# Substitutions in an antibody Fv against a Bacillus DUF5348 protein

The target is a DUF5348 domain-containing protein from Bacillus.

Target sequence: MKKEMKVEVTEDFSIYDHTGKVLLQEFREGEQYDVKLNDDTWEFICGETVAAEYDQFGKLTVHDCFKVIQ

Starting Fv, numbered sequentially along each chain: VH: QVQLQQSDAELVKPGASVKISCKASGYAFTDRQLHWVKQKPEQGLEWIGYIFARFDKTKYNEKFKGKATLTADKSSSTAYMQLNSLTSEDSAVYFCKMFSLRYWGQGTTLTVSS VL: DIVMTQSQKFMSTSLGNRVSVTCKASQNVDIYVAWFQQKPGQSPKTLIYSASKRASGVPDRFTGSGSGTDFTLTINNVQSEDLAEYFCQQGDDLPWTFGGGTKLEIK

The predicted pose of the binder on its target:
């Protein structure tokens, strides 16, 4: 199970709050981030969103609009 | 704490449509995939598809394309599955579940009978 | 689609015994198999993930084993509350497919 990785944003997108009306963060294609595994949630948090996570099978799932790079 | 609360059981006629709801609480609803699973007695479980509300993205098991339509209301943290052109083969218990957090809804029983 | 086969649909045992539920994948799914317990009238409950890792709160008498195509859920010292149906599911490739289930009865 990887503990750290670098991810790249593959398309522009925005994160809004629970109401869908308040902008919390913008991501632009090509931006890169170093992310660390949260051992309690199995998530790789990237600012206001999750870039990747380990699923119930222990398999890494990279969320839409992110890709793993070295 | 995470909860997935599904709508009540439905009894419907063949040819009708039904919309099953799954209300989420205790997590960031839009930032997680929400999956739907069908369970028929004696025939086991089938994955229907998921919705990722942040991107308005859906993915379907090819078997359920045209049968199921997945939607979400972000403001109420509620996912919906509409099933169209119902037949007795659609009689089942339908579960919503969170992919990464291992939570299941309580199930919604659909009975299609003439 | 990856077919998950549970060849035994019903199993009967006595309290305190050891039972093994098997699941065979139609192709290599590595360790990406989960096992679920479902009691009558309830939602499924995850017992095992990554083929062999117990989910939180699951008793030590439940163990999982296998990789590739052959997977086993073993229940040691069977208790009355273990009366349930048990399903495997592969998570290696979409669609995520389930085994047909094994009903455990306690005699």
């Amino acid at each position: 199970m990887k503990k750290e990785m670098k991810v790249e944003v593959t398309e522009d997108f925005s994160i809004y709050d629970h109401t869908g009306k308040v902008l919390l963060q913008e991501f632009r294609e090509g931006e890169q981030y170093d992310v660390k595994l949260n051992d309690d949630t199995w998530e790789f948090i990237c600012g206001e969103t999750v870039a990747a996570e380990y699923d119930q099978f222990g398999k890494l799932t990279v969320h839409d609009c992110f890709k793993v790079i070295q | 704490q995470v909860q997935l609360q599904q709508s009540d059981a439905e009894l419907v006629k063949p040819g009708a449509s039904v919309k099953i709801s799954c209300k989420a609480s205790g997590y960031a609803f839009t930032d997680r995939q929400l999956h739907w699973v069908k369970q028929k007695p004696e025939q086991g479980l089938e994955w229907i598809g998921y919705i990722f509300a942040r991107f308005d993205k859906t993915k379907y098991n090819e078997k359920f394309k045209g049968k199921a339509t997945l939607t979400a209301d972000k403001s109420s943290s509620t996912a919906y599955m509409q099933l169209n052109s119902l037949t007795s083969e659609d009689s089942a218990v339908y579960f919503c579940k969170m992919f990464s957090l291992r939570y299941w809804g309580q199930g919604t029983t659909l009975t299609v009978s003439s | 689609d990856i077919v998950m086969t549970q060849s035994q649909k019903f199993m009967s045992t006595s309290l305190g015994n050891r039972v093994s539920v098997t699941c065979k994948a139609s192709q290599n799914v590595d360790i990406y198999v989960a096992w679920f317990q479902q009691k009558p009238g309830q939602s499924p409950k995850t017992l095992i993930y990554s083929a062999s890792k117990r989910a939180s709160g699951v008793p030590d008498r439940f163990t999982g084993s296998g990789s590739g195509t052959d997977f086993t859920l073993t229940i040691n010292n069977v208790q009355s509350e273990d009366l349930a149906e048990y399903f495997c599911q592969q998570g290696d490739d979409l669609p995520w497919t389930f085994g047909g289930g094994t009903k455990l009865e306690i005699k």

All structures and binding outcomes here come from computational prediction, not measurement.

## 1. VH K97R + R102S, VL Y49F + G91A

This variant is predicted to bind worse than the starting design, which remains the current lead. Originally, VH K97 hydrogen-bonds to target Q56 and VL Y49 rests against target W42 and F57, while VL G91 grazes the target and VH R102 makes no lasting contact. The variant cannot be placed reliably, so the responsible substitution is unknown.

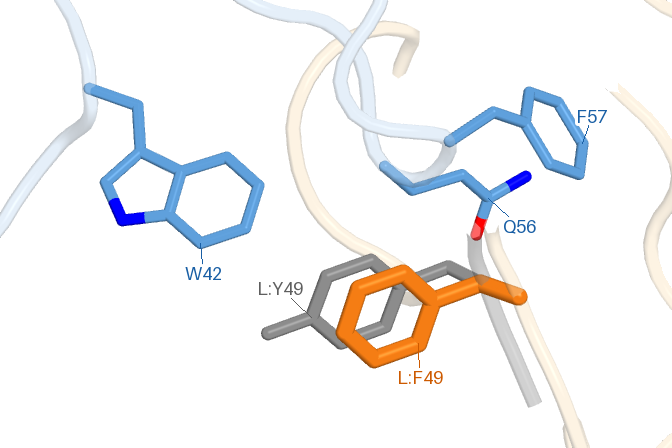
VL Y49F near target W42, Q56 and F57, with the old side chain gray, the new one orange and target residues blue. In every panel, a dashed line is a polar contact in that particular model; the discussion ignores those that don't recur across predictions.

## 2. VH K57H, VL I31F + Q89M + G91Y

Together, these substitutions are predicted to be detrimental, and they are dropped. VH K57 forms a salt bridge with target D64, which a mostly uncharged histidine would struggle to keep. All three VL positions border target F57, where added bulk might cause crowding. Without a trustworthy pose, both explanations are tentative.

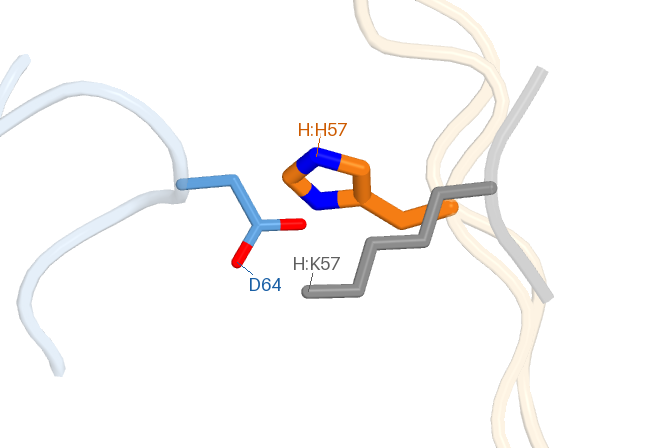
VH K57H beside target D64, with the variant overlaid on the earlier design's pose.

## 3. VH D31E + F55Y

Predicted affinity stands about level with that of the current lead. The longer VH E31 hydrogen-bonds to and packs against target T49, which aspartate only brushed. VH Y55 gains a hydrogen bond to the backbone of target D64 but gives up phenylalanine's packing on target F13 and C65. Gains and losses may cancel, and neither substitution is kept.

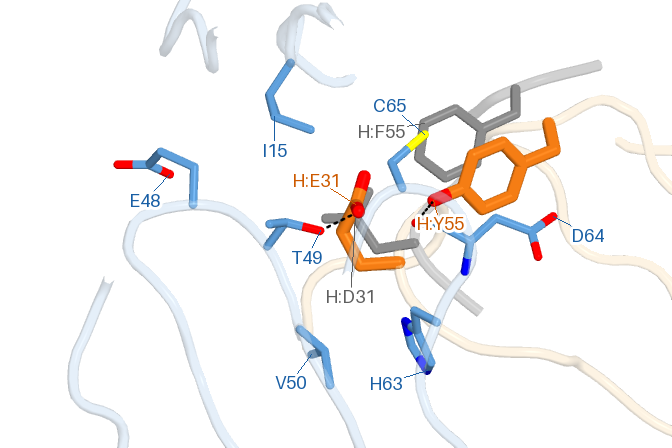
VH F55Y and D31E with target residues including T49, D64 and C65.

## 4. VH Y50F + R54Q

These substitutions leave modelled binding essentially unchanged and are not adopted. VH position 50 loses a marginal contact with target D64. VH Q54 only skims the surface where arginine lay against target I15, and VH F55 loses target F13. These contacts appear dispensable in this design.

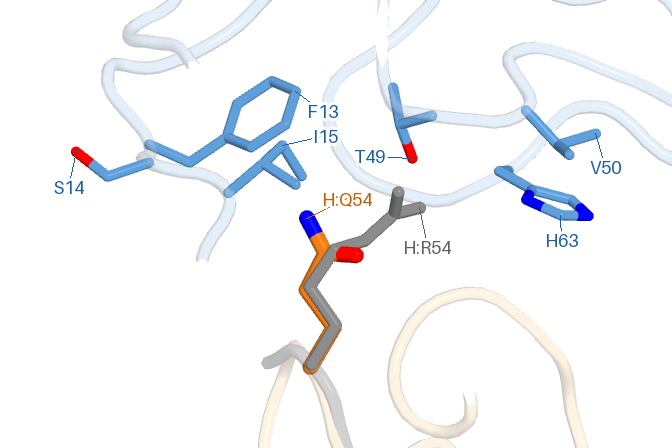
VH R54Q near target F13, S14, I15 and T49.

## 5. VH R102T

Set against the current lead, this variant is indistinguishable in predicted binding. VH R102 has no persistent target contact to lose, which fits the result, although the variant's pose is uncertain. Arginine stays.

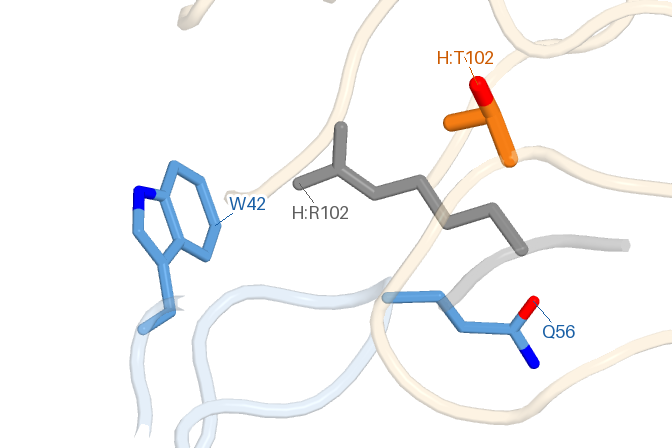
VH R102T with target W42 and Q56.

## 6. VH R54K

The variant is predicted to bind about as well as the current lead. Lysine keeps the positive charge and exchanges packing on target I15 for a hydrogen bond to target T49. Meanwhile, VH L101 picks up target T41 and VH F55 loses target F13. This looks like an even trade, and it is not carried forward.

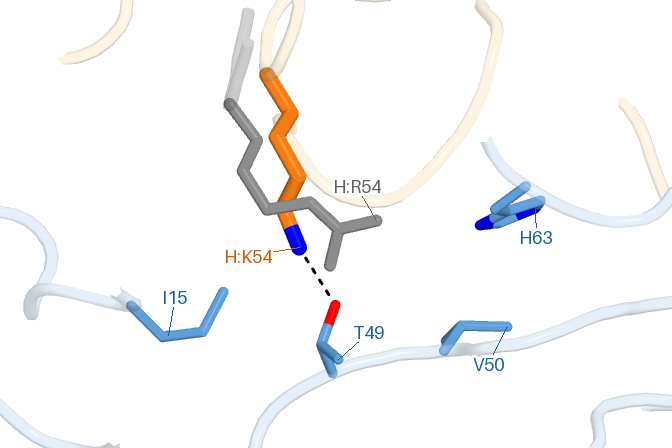
VH R54K near target I15 and T49.

## 7. VH Q33Y

This substitution is predicted to be beneficial, and the variant becomes the current lead. Glutamine made no stable contact, whereas tyrosine packs against target T61 and H63. Its broad ring probably fills previously unused space at the interface. Elsewhere, VL Y49 gains target M1 and VH F55 loses target F13.

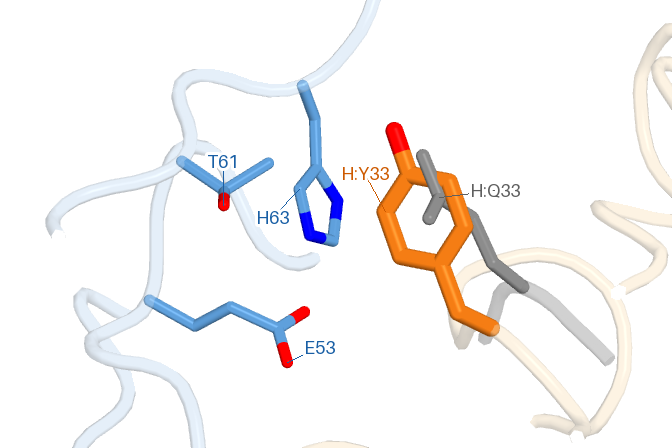
VH Q33Y with target E53, T61 and H63.

## 8. VH F99L + VL S50K

Computed affinity is roughly level with that of the current lead, so the pair is set aside. The smaller VH L99 keeps contact with target D55 but loses E53. VL K50 preserves the backbone-to-backbone hydrogen bond with target F57, which needs no particular side chain, but loses serine's additional bond to that backbone. VL Y49 gains target G58, perhaps compensating.

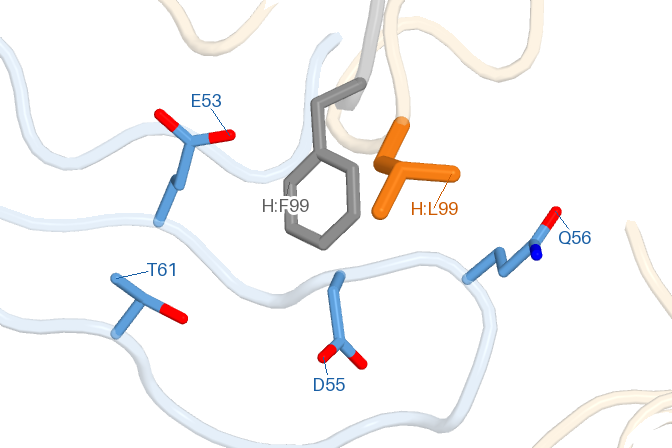
VH F99L with target E53, D55, Q56 and T61.

## 9. VH D31E + F99L, VL S50K + Q89Y

This combination strengthens predicted binding, and all four substitutions enter the current lead. VL Y89 gives up glutamine's hydrogen bond to target Q56 and sets an aromatic side chain against target F57. VH L99 now packs on target E53, D55 and T61 and forms a backbone-to-backbone bond with Q56. VH K97 switches from hydrogen bonding to packing on target Q56, which VL W96 also reaches.

VH E31 holds target T49 but loses aspartate's backbone bond to target H63, and VL K50 keeps its backbone bond. The other three substitutions appeared in neutral trials, making VL Q89Y a tempting explanation, but it is never tested alone.

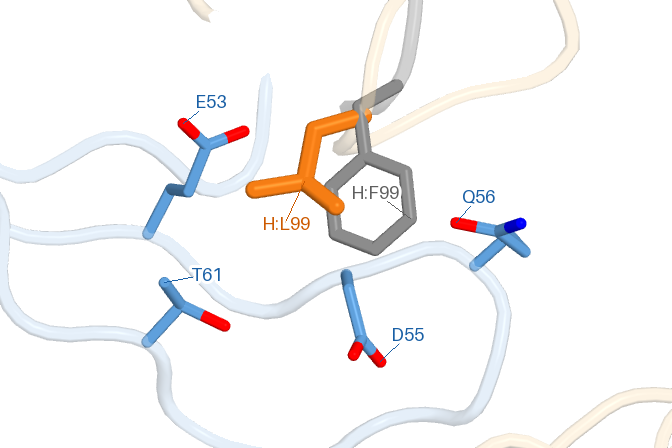
VH F99L with target E53, D55, Q56 and T61.

## 10. VL W96N

Compared with the current lead, predicted binding is inferior, so tryptophan stays. Its large ring covers target Q56 and F57, while the small, polar asparagine retains only F57. VH K97 also loses target Q56, and VL Y32 loses target G58. Despite a new backbone bond from VL G91 to target K59, the site seems to need the bulk.

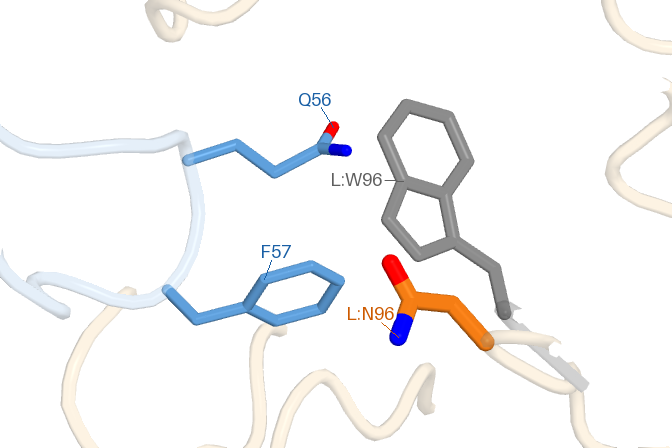
VL W96N beside target Q56 and F57.

## 11. VL D92E

The variant is a better predicted binder and becomes the current lead. Both acids form a salt bridge and a backbone hydrogen bond with target K59, and VH F52 actually loses packing on target D64. The contacts therefore do not explain the gain, though glutamate's extra methylene may ease the salt bridge's geometry.

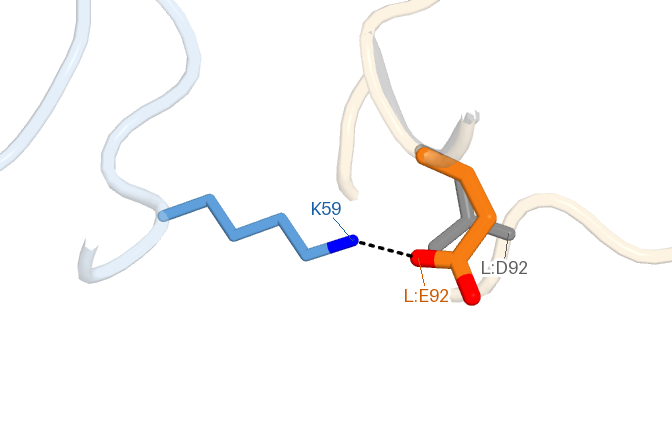
VL D92E beside target K59.

## 12. VH E31D + F52L + L101Y, VL E92D

This set is predicted to be detrimental and is discarded. VH D31 keeps target T49 and regains its backbone bond to target H63, and VH Y101 newly reaches target W42 and Q56. However, VH L52 loses phenylalanine's light contact with target H63 and D64, VH R54 loses target F13 and T49, and VH S100 loses its backbone bond to target E53. VL E92D keeps the salt bridge but reverses a favorable substitution, so it plausibly contributes.

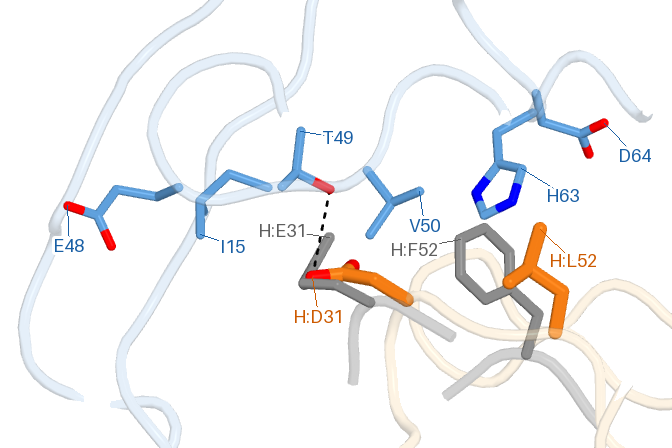
VH E31D and F52L with target residues including T49, H63 and D64.

## 13. VH R54P + F55L + L99I, VL Y89W

Predicted affinity falls below that of the current lead, which is retained. VH I99 reproduces leucine's contacts, and VL W89 adds target Q56 to F57. VH P54 loses arginine's hold on target F13 and T49, and VH L55 keeps target D64 and C65 but loses F13. Because glutamine and lysine were tolerated at VH 54, proline's backbone constraint is a possible cause, though it is not isolated.

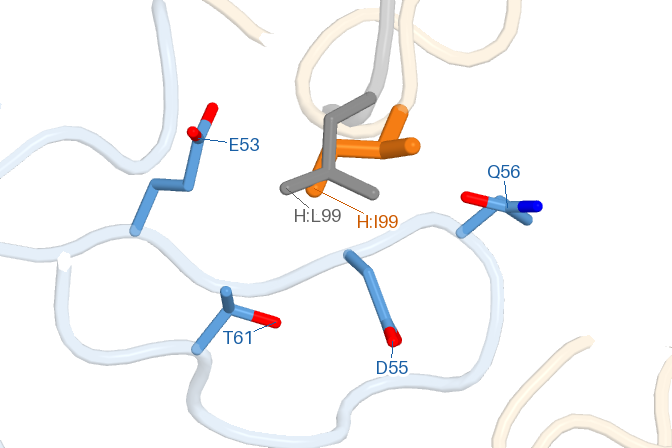
VH L99I with target E53, D55, Q56 and T61.

## 14. VH Y33T

This substitution weakens modelled binding and is rejected. In the current lead, VH Y33 packs against target H63 and hydrogen-bonds to both the backbone and side chain of target D64. Threonine appears too short to do either. VH R54, F55 and K57 also lose packing, which a new bond from VH S100 to target E43 does not seem to offset.

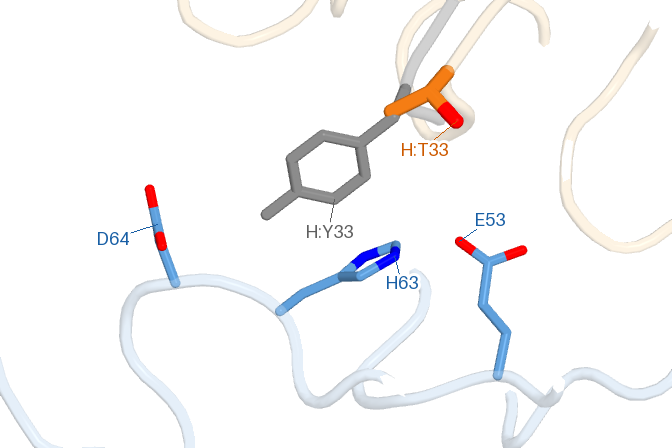
VH Y33T with target E53, H63 and D64.

## 15. VH F55M + Y103L

Against the current lead, predicted binding is superior, and both substitutions are kept. VH M55 packs on target D64 and C65 but loses phenylalanine's contact with target F13. Neither residue at VH 103 contacts the target consistently, while VH R54 loses its bond to target T49 and VH L99 loses target T61. Flexible methionine may fit more comfortably, but the contacts neither explain the gain nor separate the two substitutions.

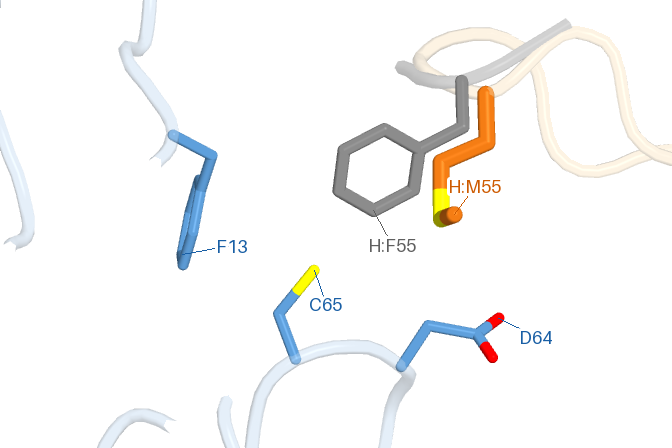
VH F55M with target F13, D64 and C65.

## The final design and what the predictions favor

The best design comes from trial 15 and carries VH D31E + Q33Y + F55M + F99L + Y103L and VL S50K + Q89Y + D92E. It is predicted to bind far better than the starting Fv, with a confidently modelled interface.

Final sequence: VH: QVQLQQSDAELVKPGASVKISCKASGYAFTERYLHWVKQKPEQGLEWIGYIFARMDKTKYNEKFKGKATLTADKSSSTAYMQLNSLTSEDSAVYFCKMLSLRLWGQGTTLTVSS VL: DIVMTQSQKFMSTSLGNRVSVTCKASQNVDIYVAWFQQKPGQSPKTLIYKASKRASGVPDRFTGSGSGTDFTLTINNVQSEDLAEYFCYQGEDLPWTFGGGTKLEIK

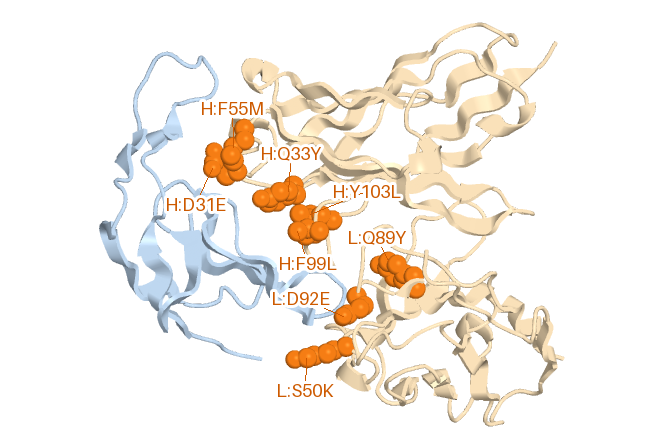
The final complex, with the target pale blue, the binder pale orange and substituted side chains as orange spheres.

The predictions favor a largely aromatic enclosure for target F57, built from VL Y32, A34, Y49, Y89 and W96, with a backbone hydrogen bond from VL 50. They also favor tyrosine at VH 33, offering a ring to target H63 and a hydroxyl to D64. Hydrophobic side chains at VH 55 and VH 99 cover target D64/C65 and E53/D55, respectively.

Complementary charges complete the interface: VH R32 pairs with target E43, VH K57 with target D64, and VL 92 with target K59, where glutamate is preferred to aspartate. VH 54 tolerates other long polar residues.

The clearest changes to avoid are small polar replacements for VH Y33 and VL W96. Proline at VH 54, histidine at VH 57 and enlargement of VL G91 also warrant caution, although each appears only in combinations predicted to bind worse.